The target is the SRCR domain of bovine galectin-3-binding protein: MRLADGGSANQGRVEIYYNGQWGTVCENMWDLTDASVVCRALGFQNATEALGGAAFGPGYGPIMLDEVRCTGTEPSLANCSSLGWMRSNCRHDKDASVICT

The starting binder is a nanobody (VHH): QVQLQESGGGLVQAGGSLRLSCAASGNIYRIYTMGWYRQAPGKERELVAGIISSGKALYADSVKGRFTISRDNAKNTVYLQMNSLKPEDTAVYYCAVKALVDEDYYEAEKYWGQGTQVTVSS

Predicted starting complex, target first:
């Protein structure tokens, strides 16, 4: 898992590695709880923003996760509830992003 | 096919102000982000301020409260108002834009200006 196109290490589009490739996360159900799981998994204290709409620009590859519903204690985004891997009809204009602190 | 024209750099005394501007032109279908980076000698290029696609402004901690970024969407122009300048703000400032140049292209690209020198004397 990594942050892309944010201009600094603490922010950007969420990208996740699965099945040999990098992909993105769709904005559906994307909230601050989900963002905090991302930020903590990357070694930050917490999240200050959960952003959709390709806030830092669109990514490439598959939409890996959609309708992510973290409880906030998960060790990574992959452990959160979702529609399942690569099960989305979103486009990259709906890529999810975070700002960590 | 996107050209960035920067202006407004120069020499200023500590405590002074400068206003940078950057106009984007060319074949632009959509702009996602616009912003300013800077690079001091021997250092990596770092984000100073940016406006993301929602219109939200983001700032490096070192410039919060002193710099203000703004955007004129009708002119595809981004501005950086730099107040209370310090010698450590001395760097080449680069405009950057992430834009999609054609609806049929599926990848937005990052475009850079040539840079404008800002020098803050003590």
């Amino acid at each position: 898992m990594r942050l892309a196109d944010g201009g600094s290490a603490n922010q950007g589009r969420v990208e996740i590695y699965y099945n040999g490739q990098w992909g993105t996360v769709c904005e559906n159900m994307w909230d601050l709880t989900d963002a905090s799981v991302v930020c903590r998994a990357l070694g930050f204290q917490n999240a200050t923003e959960a952003l959709g709409g390709a806030a830092f620009g669109p990514g490439y590859g598959p939409i890996m996760l959609d309708e992510v519903r973290c409880t906030g204690t998960e060790p990574s985004l992959a452990n959160c509830s979702s529609l399942g891997w690569m099960r989305s009809n979103c486009r990259h204009d709906k890529d999810a992003s975070v700002i960590c602190t | 096919q996107v050209q960035l024209q920067e202006s407004g750099g120069g020499l200023v005394q500590a405590g002074g102000s400068l206003r940078l501007s950057c106009a984007a032109s060319g074949n632009i279908y959509r702009i996602y982000t616009m912003g300013w980076y800077r690079q001091a000698p021997g250092k990596e290029r770092e984000l100073v301020a940016g406006i993301i696609s929602s219109g939200k402004a983001l700032y490096a901690d070192s410039v919060k409260g002193r710099f203000t970024i703004s955007r004129d969407n009708a002119k595809n122009t981004v501005y950086l108002q730099m107040n209370s300048l310090k010698p450590e703000d001395t760097a080449v400032y680069y405009c950057a834009v992430k834009a999609l140049v054609d609806e049929d292209y599926y990848e937005a690209e990052k475009y850079w200006g040539q840079g404008t020198q800002v020098t803050v004397s003590s």

The site centers on a target loop running from Ala54 through Phe56, Gly57 and Pro58 to Tyr60, which all three of the binder's CDR loops touch. Around it lie the target's Asp5 and Gly7, in another loop, and Arg13, Glu49 and Ile99, in strands. Numbering is sequential along each chain and follows no antibody scheme. All structures and binding outcomes here are computed, not measured.

Round 1 tries Y32D, and predicted binding drops sharply. The binder's Tyr32, in CDR1, lies against the target's Gly57 and Pro58, and with aspartate there the binder has no reliable placement. Glycine and proline offer a surface suited to an aromatic ring, which a short, charged side chain probably cannot cover.

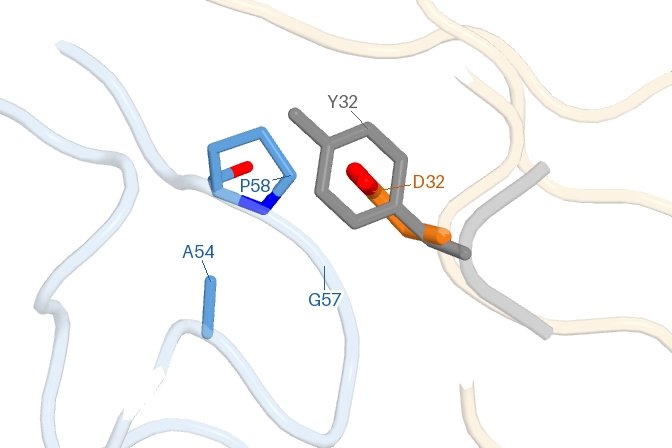
Y32D beside target Ala54, Gly57 and Pro58, with the old side chain in gray, the new one in orange and target residues in blue. The close-ups each come from a single predicted structure, whose polar contacts are dashed; some don't hold up in repeat predictions, and the text doesn't count them.

In round 2, the I52P variant is predicted to lose much of its affinity. Ile52, in the binder's CDR2, rests on the target's Ala55 and Phe56, and the variant yields no trustworthy complex. Proline may both shrink this hydrophobic contact and distort the backbone.

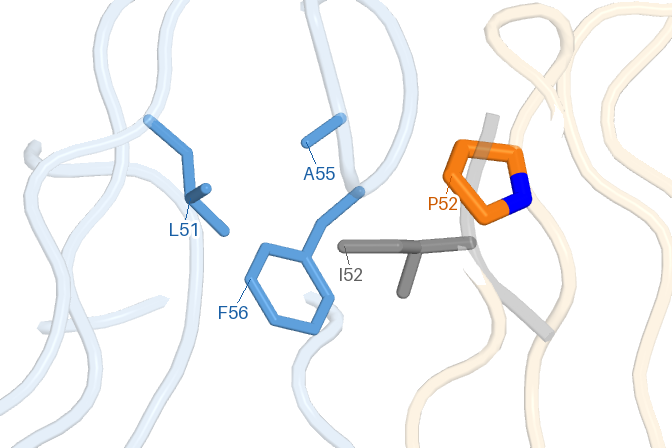
I52P with target Leu51, Ala55 and Phe56.

In round 3, S53L+K98Y is expected to make the binder far inferior to the best design so far, still the starting one. Ser53 in CDR2 hydrogen-bonds to the backbone of target Ala54 and Ala55, while Lys98 in CDR3 forms a salt bridge with target Asp5. The swaps remove the serine hydroxyl and the positive charge, and either loss could explain why no dependable pose emerges.

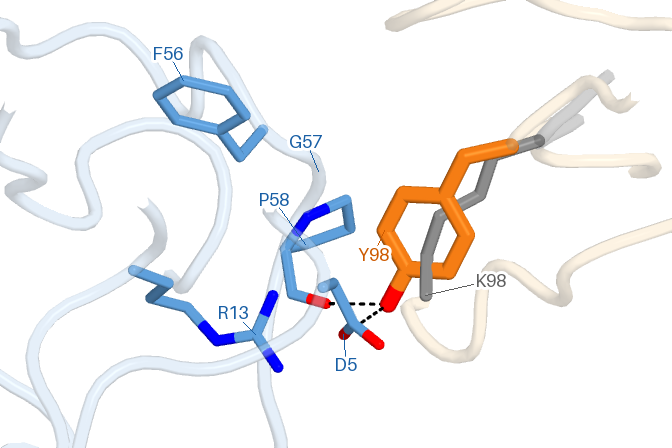
K98Y with target Asp5, Arg13, Phe56, Gly57 and Pro58.

Round 4 brings S54G+L100Q, and the modelled variant binds better. Neither position, in CDR2 and CDR3 respectively, holds a steady target contact before or after. Elsewhere, binder Tyr32 gains target Ala54 and binder Tyr106 reaches target Arg91 and Asp93, although the Ser53 side chain loses its hydrogen bond to target Ala55. The benefit may come from how the loops settle, and both swaps are carried forward.

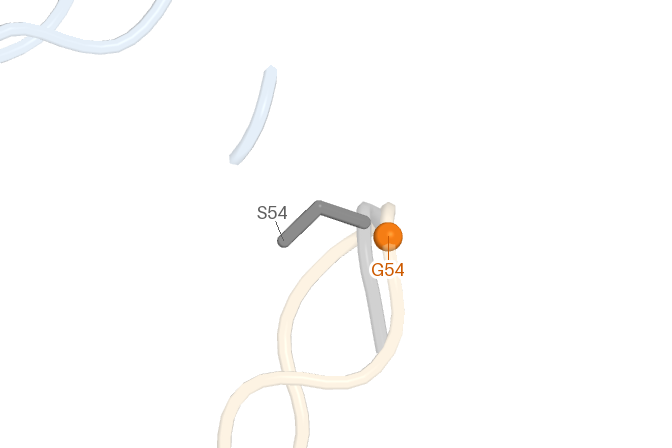
S54G, with no target residue near enough to draw.

For S53P+Y106F in round 5, the computed verdict is strongly unfavorable. Binder Ser53 shares a backbone-to-backbone hydrogen bond with target Ala55, and binder Tyr106 hydrogen-bonds to target Arg91. Proline lacks the amide hydrogen and phenylalanine the hydroxyl, so either could be why the variant cannot be placed with confidence.

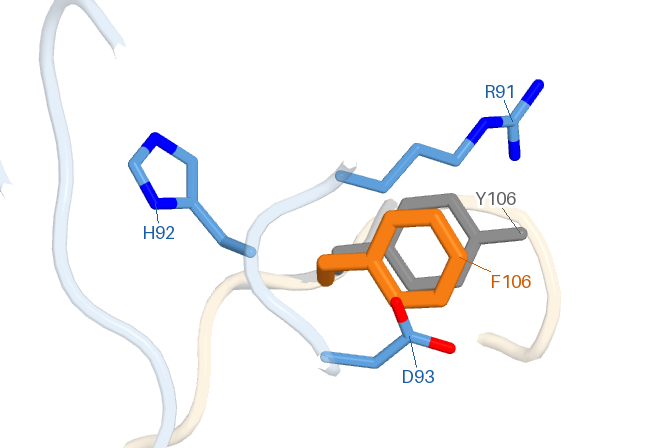
Y106F with target Arg91, His92 and Asp93.

Given T33S+A108L in round 6, predicted binding falls steeply. Thr33 in CDR1 touches target Phe56, while Ala108 in CDR3 sits against target Pro58 and hydrogen-bonds through its backbone to target Tyr60. No convincing complex remains, perhaps because serine gives up a useful methyl group or because leucine fits poorly beside the proline.

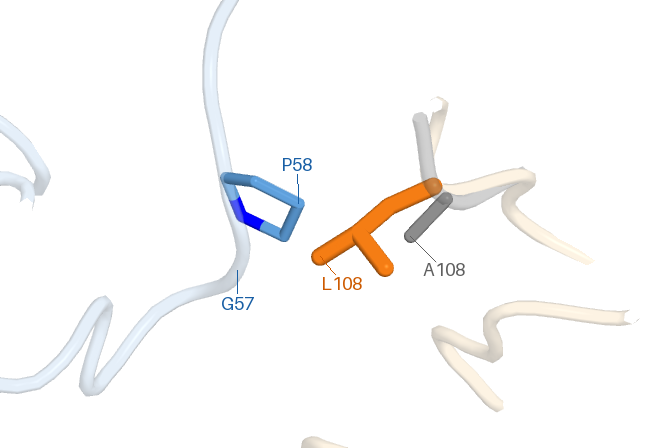
A108L, laid onto the earlier design's pose, with target Gly57 and Pro58.

The L58Y variant of round 7 loses predicted affinity. Leu58 in CDR2 contacts the target's Phe56 and Ile99, whereas tyrosine keeps Phe56 but trades Ile99 for Gly6 and Gln11. Binder Arg30 gains a hydrogen bond to the backbone of target Gly53, but binder Tyr37 leaves target Gly7 and binder Ser53 leaves target Ala55. The larger ring seems to nudge the binder out of its seat.

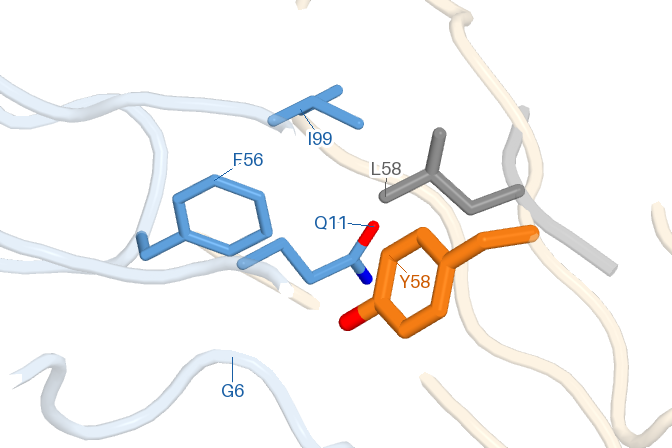
L58Y with target Gly6, Gln11, Phe56 and Ile99.

In round 8, L58F is predicted to leave the binder far behind the best design so far. Phenylalanine meets target Gln11 and Phe56, and the same contacts with target Ile99, Gly7 and Ala55 disappear. This suggests that an aromatic ring is the wrong shape here, though the contacts do not clearly explain why phenylalanine fares worse than tyrosine.

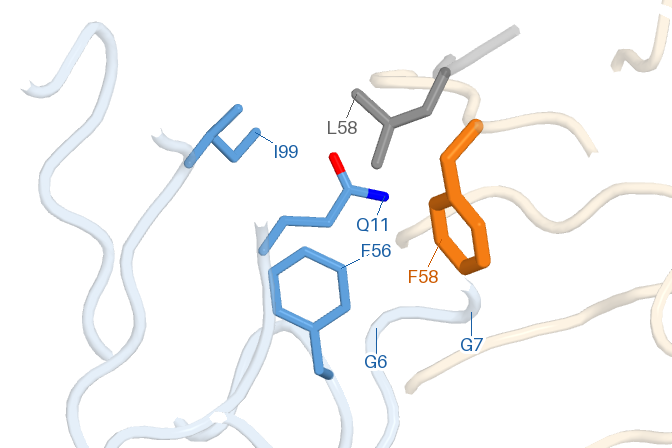
L58F with target Gly6, Gly7, Gln11, Phe56 and Ile99.

Round 9 tests I52E, and the modelled variant binds far worse. The isoleucine's contact with target Ala55 and Phe56 gives way to an uncertain pose. Burying a carboxylate against these nonpolar residues would likely cost hydration without offering a partner charge.

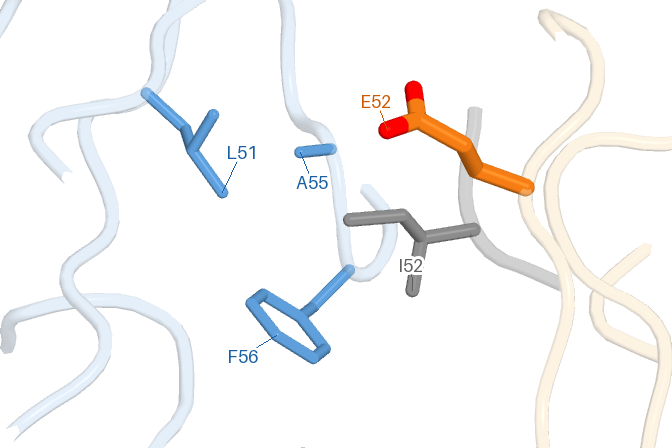
I52E, laid onto the earlier design's pose, with target Leu51, Ala55 and Phe56.

For T33I+I52S in round 10, the predicted verdict is heavily unfavorable. Both original binder residues touch target Phe56, and the variant finds no well-defined position. Crowding at position 33, lost hydrophobic surface at position 52, or both may be responsible.

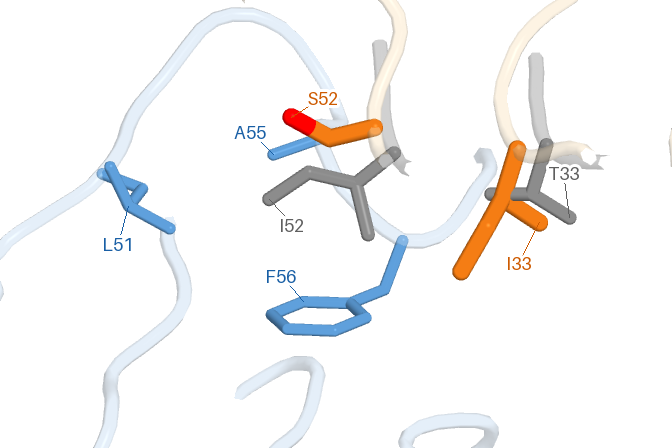
T33I+I52S with target Leu51, Ala55 and Phe56.

With E103S in round 11, predicted binding stays about level. Neither glutamate nor serine at this CDR3 position makes lasting contact with the target, so the charge appears to matter little. The swap is not kept.

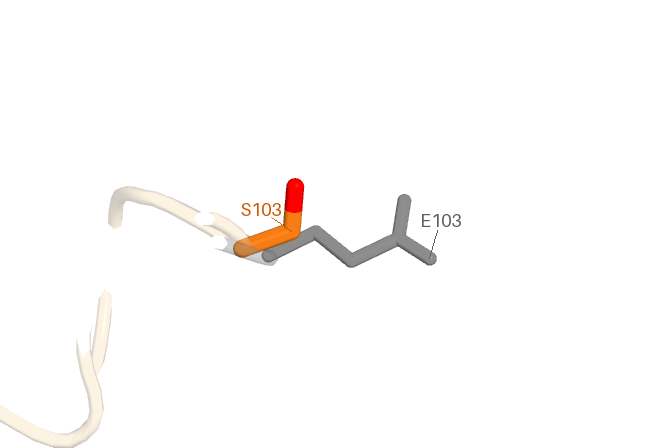
E103S, with no target residue near enough to draw.

In round 12, the Y32W variant gains predicted affinity. Tryptophan retains the tyrosine's contacts with target Ala54, Gly57 and Pro58 and also reaches Asp93. A broader ring plausibly covers more of this surface, which fits the poor result with aspartate at the same position. The swap is carried forward.

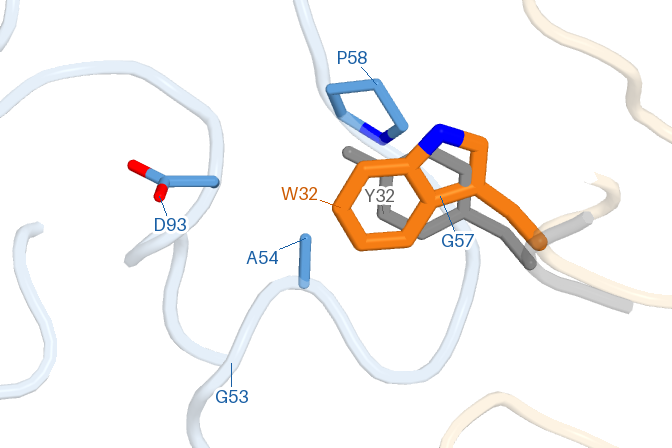
Y32W with target Gly53, Ala54, Gly57, Pro58 and Asp93.

In round 13, V101T+E107Y is expected to make the binder superior to the best design so far. Within CDR3, position 101 has no steady target contact either way, and Tyr107 gives up the contact that Glu107 makes with target Tyr60. Binder Tyr105, however, now lies against target Arg91 and Asp93, suggesting a helpful rearrangement of the loop. Neither swap can be credited alone, and both are kept.

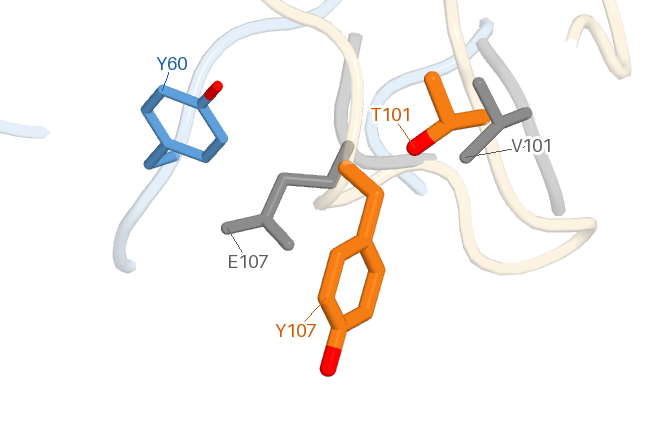
V101T+E107Y with target Tyr60.

Round 14 introduces I52Q+A108I, and the modelled variant binds much worse. Binder Ile52 and Ala108 meet the target loop at Phe56 and Pro58 respectively, and replacing them leaves no credible pose. A polar amide probably suits the first spot poorly, while a branched side chain may crowd the second.

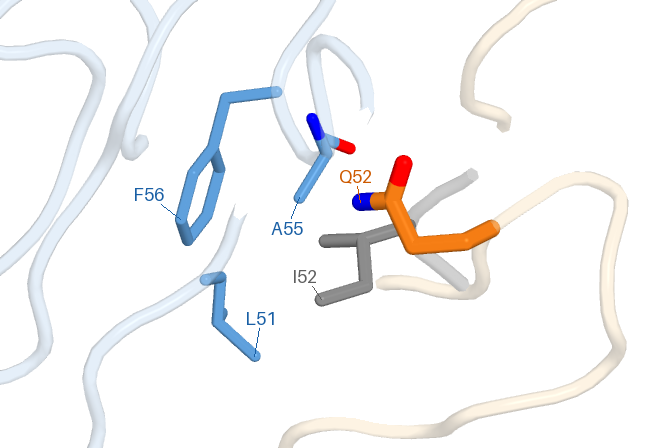
I52Q, laid onto the earlier design's pose, with target Leu51, Ala55 and Phe56.

For L58T+K98F in round 15, the computed verdict is strongly unfavorable. The binder shifts on the target, and its Thr58 loses target Phe56 and only grazes Ile99. Binder Phe98 keeps target Pro58 but loses Gly57 and the salt bridge with Asp5. Hydrophobic contact and charge pairing go together, so their shares cannot be separated.

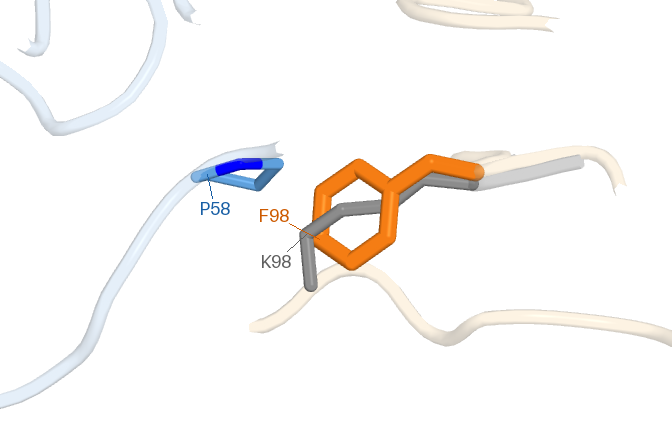
K98F with target Pro58, the old binder laid onto the new pose.

Given K98I+A108W in round 16, predicted binding drops. Binder Ile98 still touches target Asp5 and Gly57 but cannot form a salt bridge. Binder Trp108 spreads over target Pro58, Gly59, Tyr60 and His92, adding hydrogen bonds to the backbone of Pro58 and Gly59, while binder Tyr105 leaves target Arg91 and Asp93. The new surface apparently does not repay these losses.

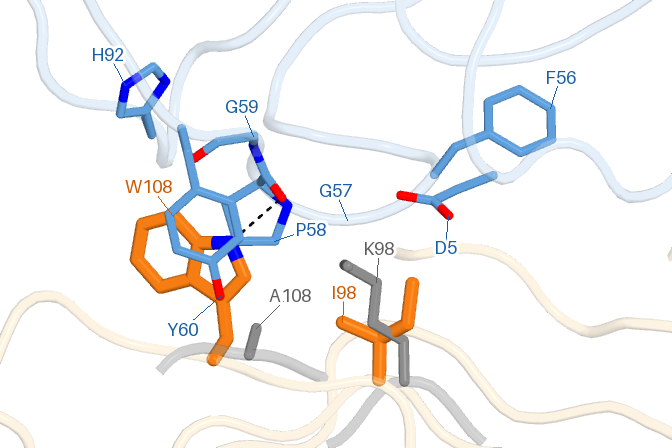
K98I+A108W with target Asp5, Gly57, Pro58, Gly59, Tyr60 and His92.

The Y105P variant of round 17 loses predicted affinity. Binder Tyr105 leans on target Arg91 and Asp93, whereas proline holds no steady contact. Binder Tyr107 picks up target Tyr60, seemingly too little to compensate. The missing ring is a likely cause, though proline may also reshape CDR3.

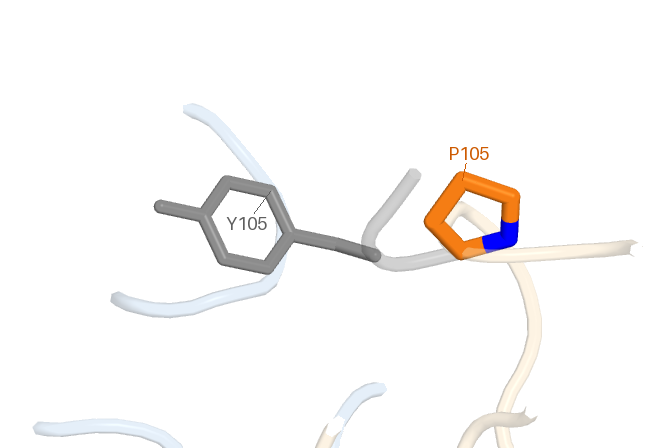
Y105P, the old binder laid onto the new pose, with no target residue near enough to draw.

In round 18, T33G+I52Q is predicted to make the binder far inferior to the best design so far. Both swaps alter residues that meet target Phe56, one removing the side chain and the other making it polar. The complex becomes uncertain, plausibly because that ring loses its nonpolar cover.

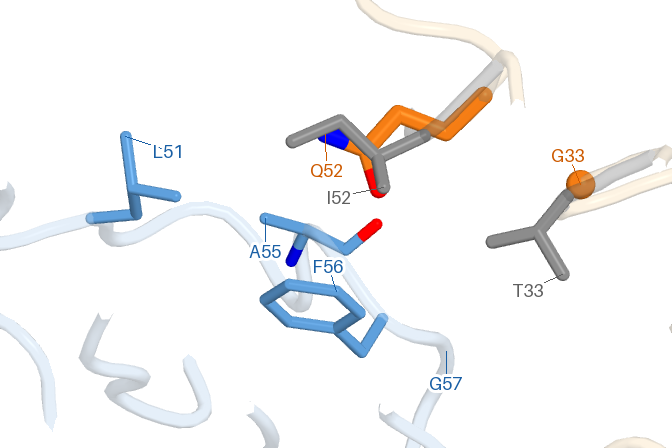
T33G+I52Q, laid onto the earlier design's pose, with target Leu51, Ala55, Phe56 and Gly57.

Round 19 tests K56Y+Y106F, and the modelled variant binds far worse. In CDR2, Tyr56 touches target Glu49 and Ile99 but forfeits the lysine's salt bridge with Glu49. Binder Tyr106 by now rests on target Tyr60, a contact phenylalanine does not keep. Binder Leu58 also loses target Ile99, and binder Tyr105 loses target Arg91 and Asp93. Either swap could drive this wider loosening.

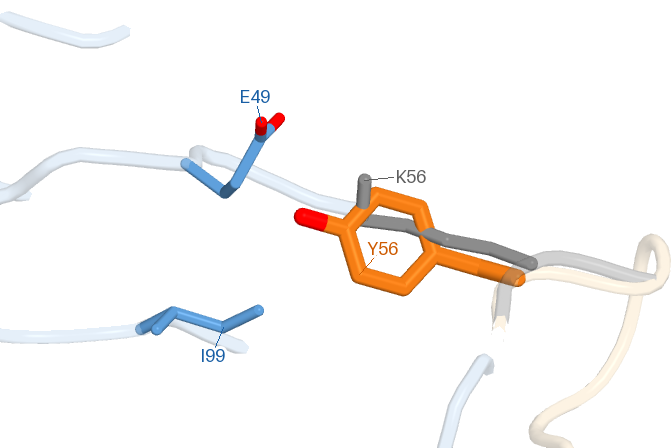
K56Y with target Glu49 and Ile99.

The best design overall comes from round 13, carries Y32W+S54G+L100Q+V101T+E107Y, and is predicted to bind far better than the start, with a confidently modelled interface: QVQLQESGGGLVQAGGSLRLSCAASGNIYRIWTMGWYRQAPGKERELVAGIISGGKALYADSVKGRFTISRDNAKNTVYLQMNSLKPEDTAVYYCAVKAQTDEDYYYAEKYWGQGTQVTVSS

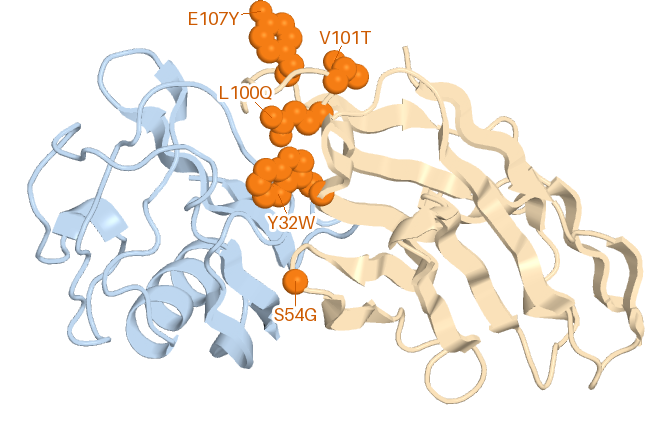
The final complex, with the target in pale blue, the binder in pale orange and the side chains that differ from the start as orange spheres.

The predictions favor a binder that covers the target's Ala54 to Tyr60 loop with closely fitted, largely nonpolar side chains. Binder position 32 does best with a broad aromatic ring over target Gly57 and Pro58, and tryptophan there is the only gain traced to a single swap. Around target Phe56, the preference is for aliphatic Ile52 and Leu58, accompanied by Thr33, while Ser53 pairs with the backbone of target Ala55.

Toward the edges, the favored binder keeps Lys56 and Lys98 opposite the target's Glu49 and Asp5. It also sets Tyr105 against target Arg91 and Asp93, Tyr106 against target Tyr60, and Ala108 against target Pro58. Support for binder positions 33, 53, 56, 98, 106 and 108 is less direct, because they change only in paired swaps. Loop positions without steady contacts are also worth varying, since they may help other residues reach the target.

The predictions argue against aspartate at binder position 32, proline or polar residues at 52, aromatic rings at 58 and proline at 105. They also give no support to trading either salt-bridging lysine for an uncharged side chain, even when new contacts appear elsewhere.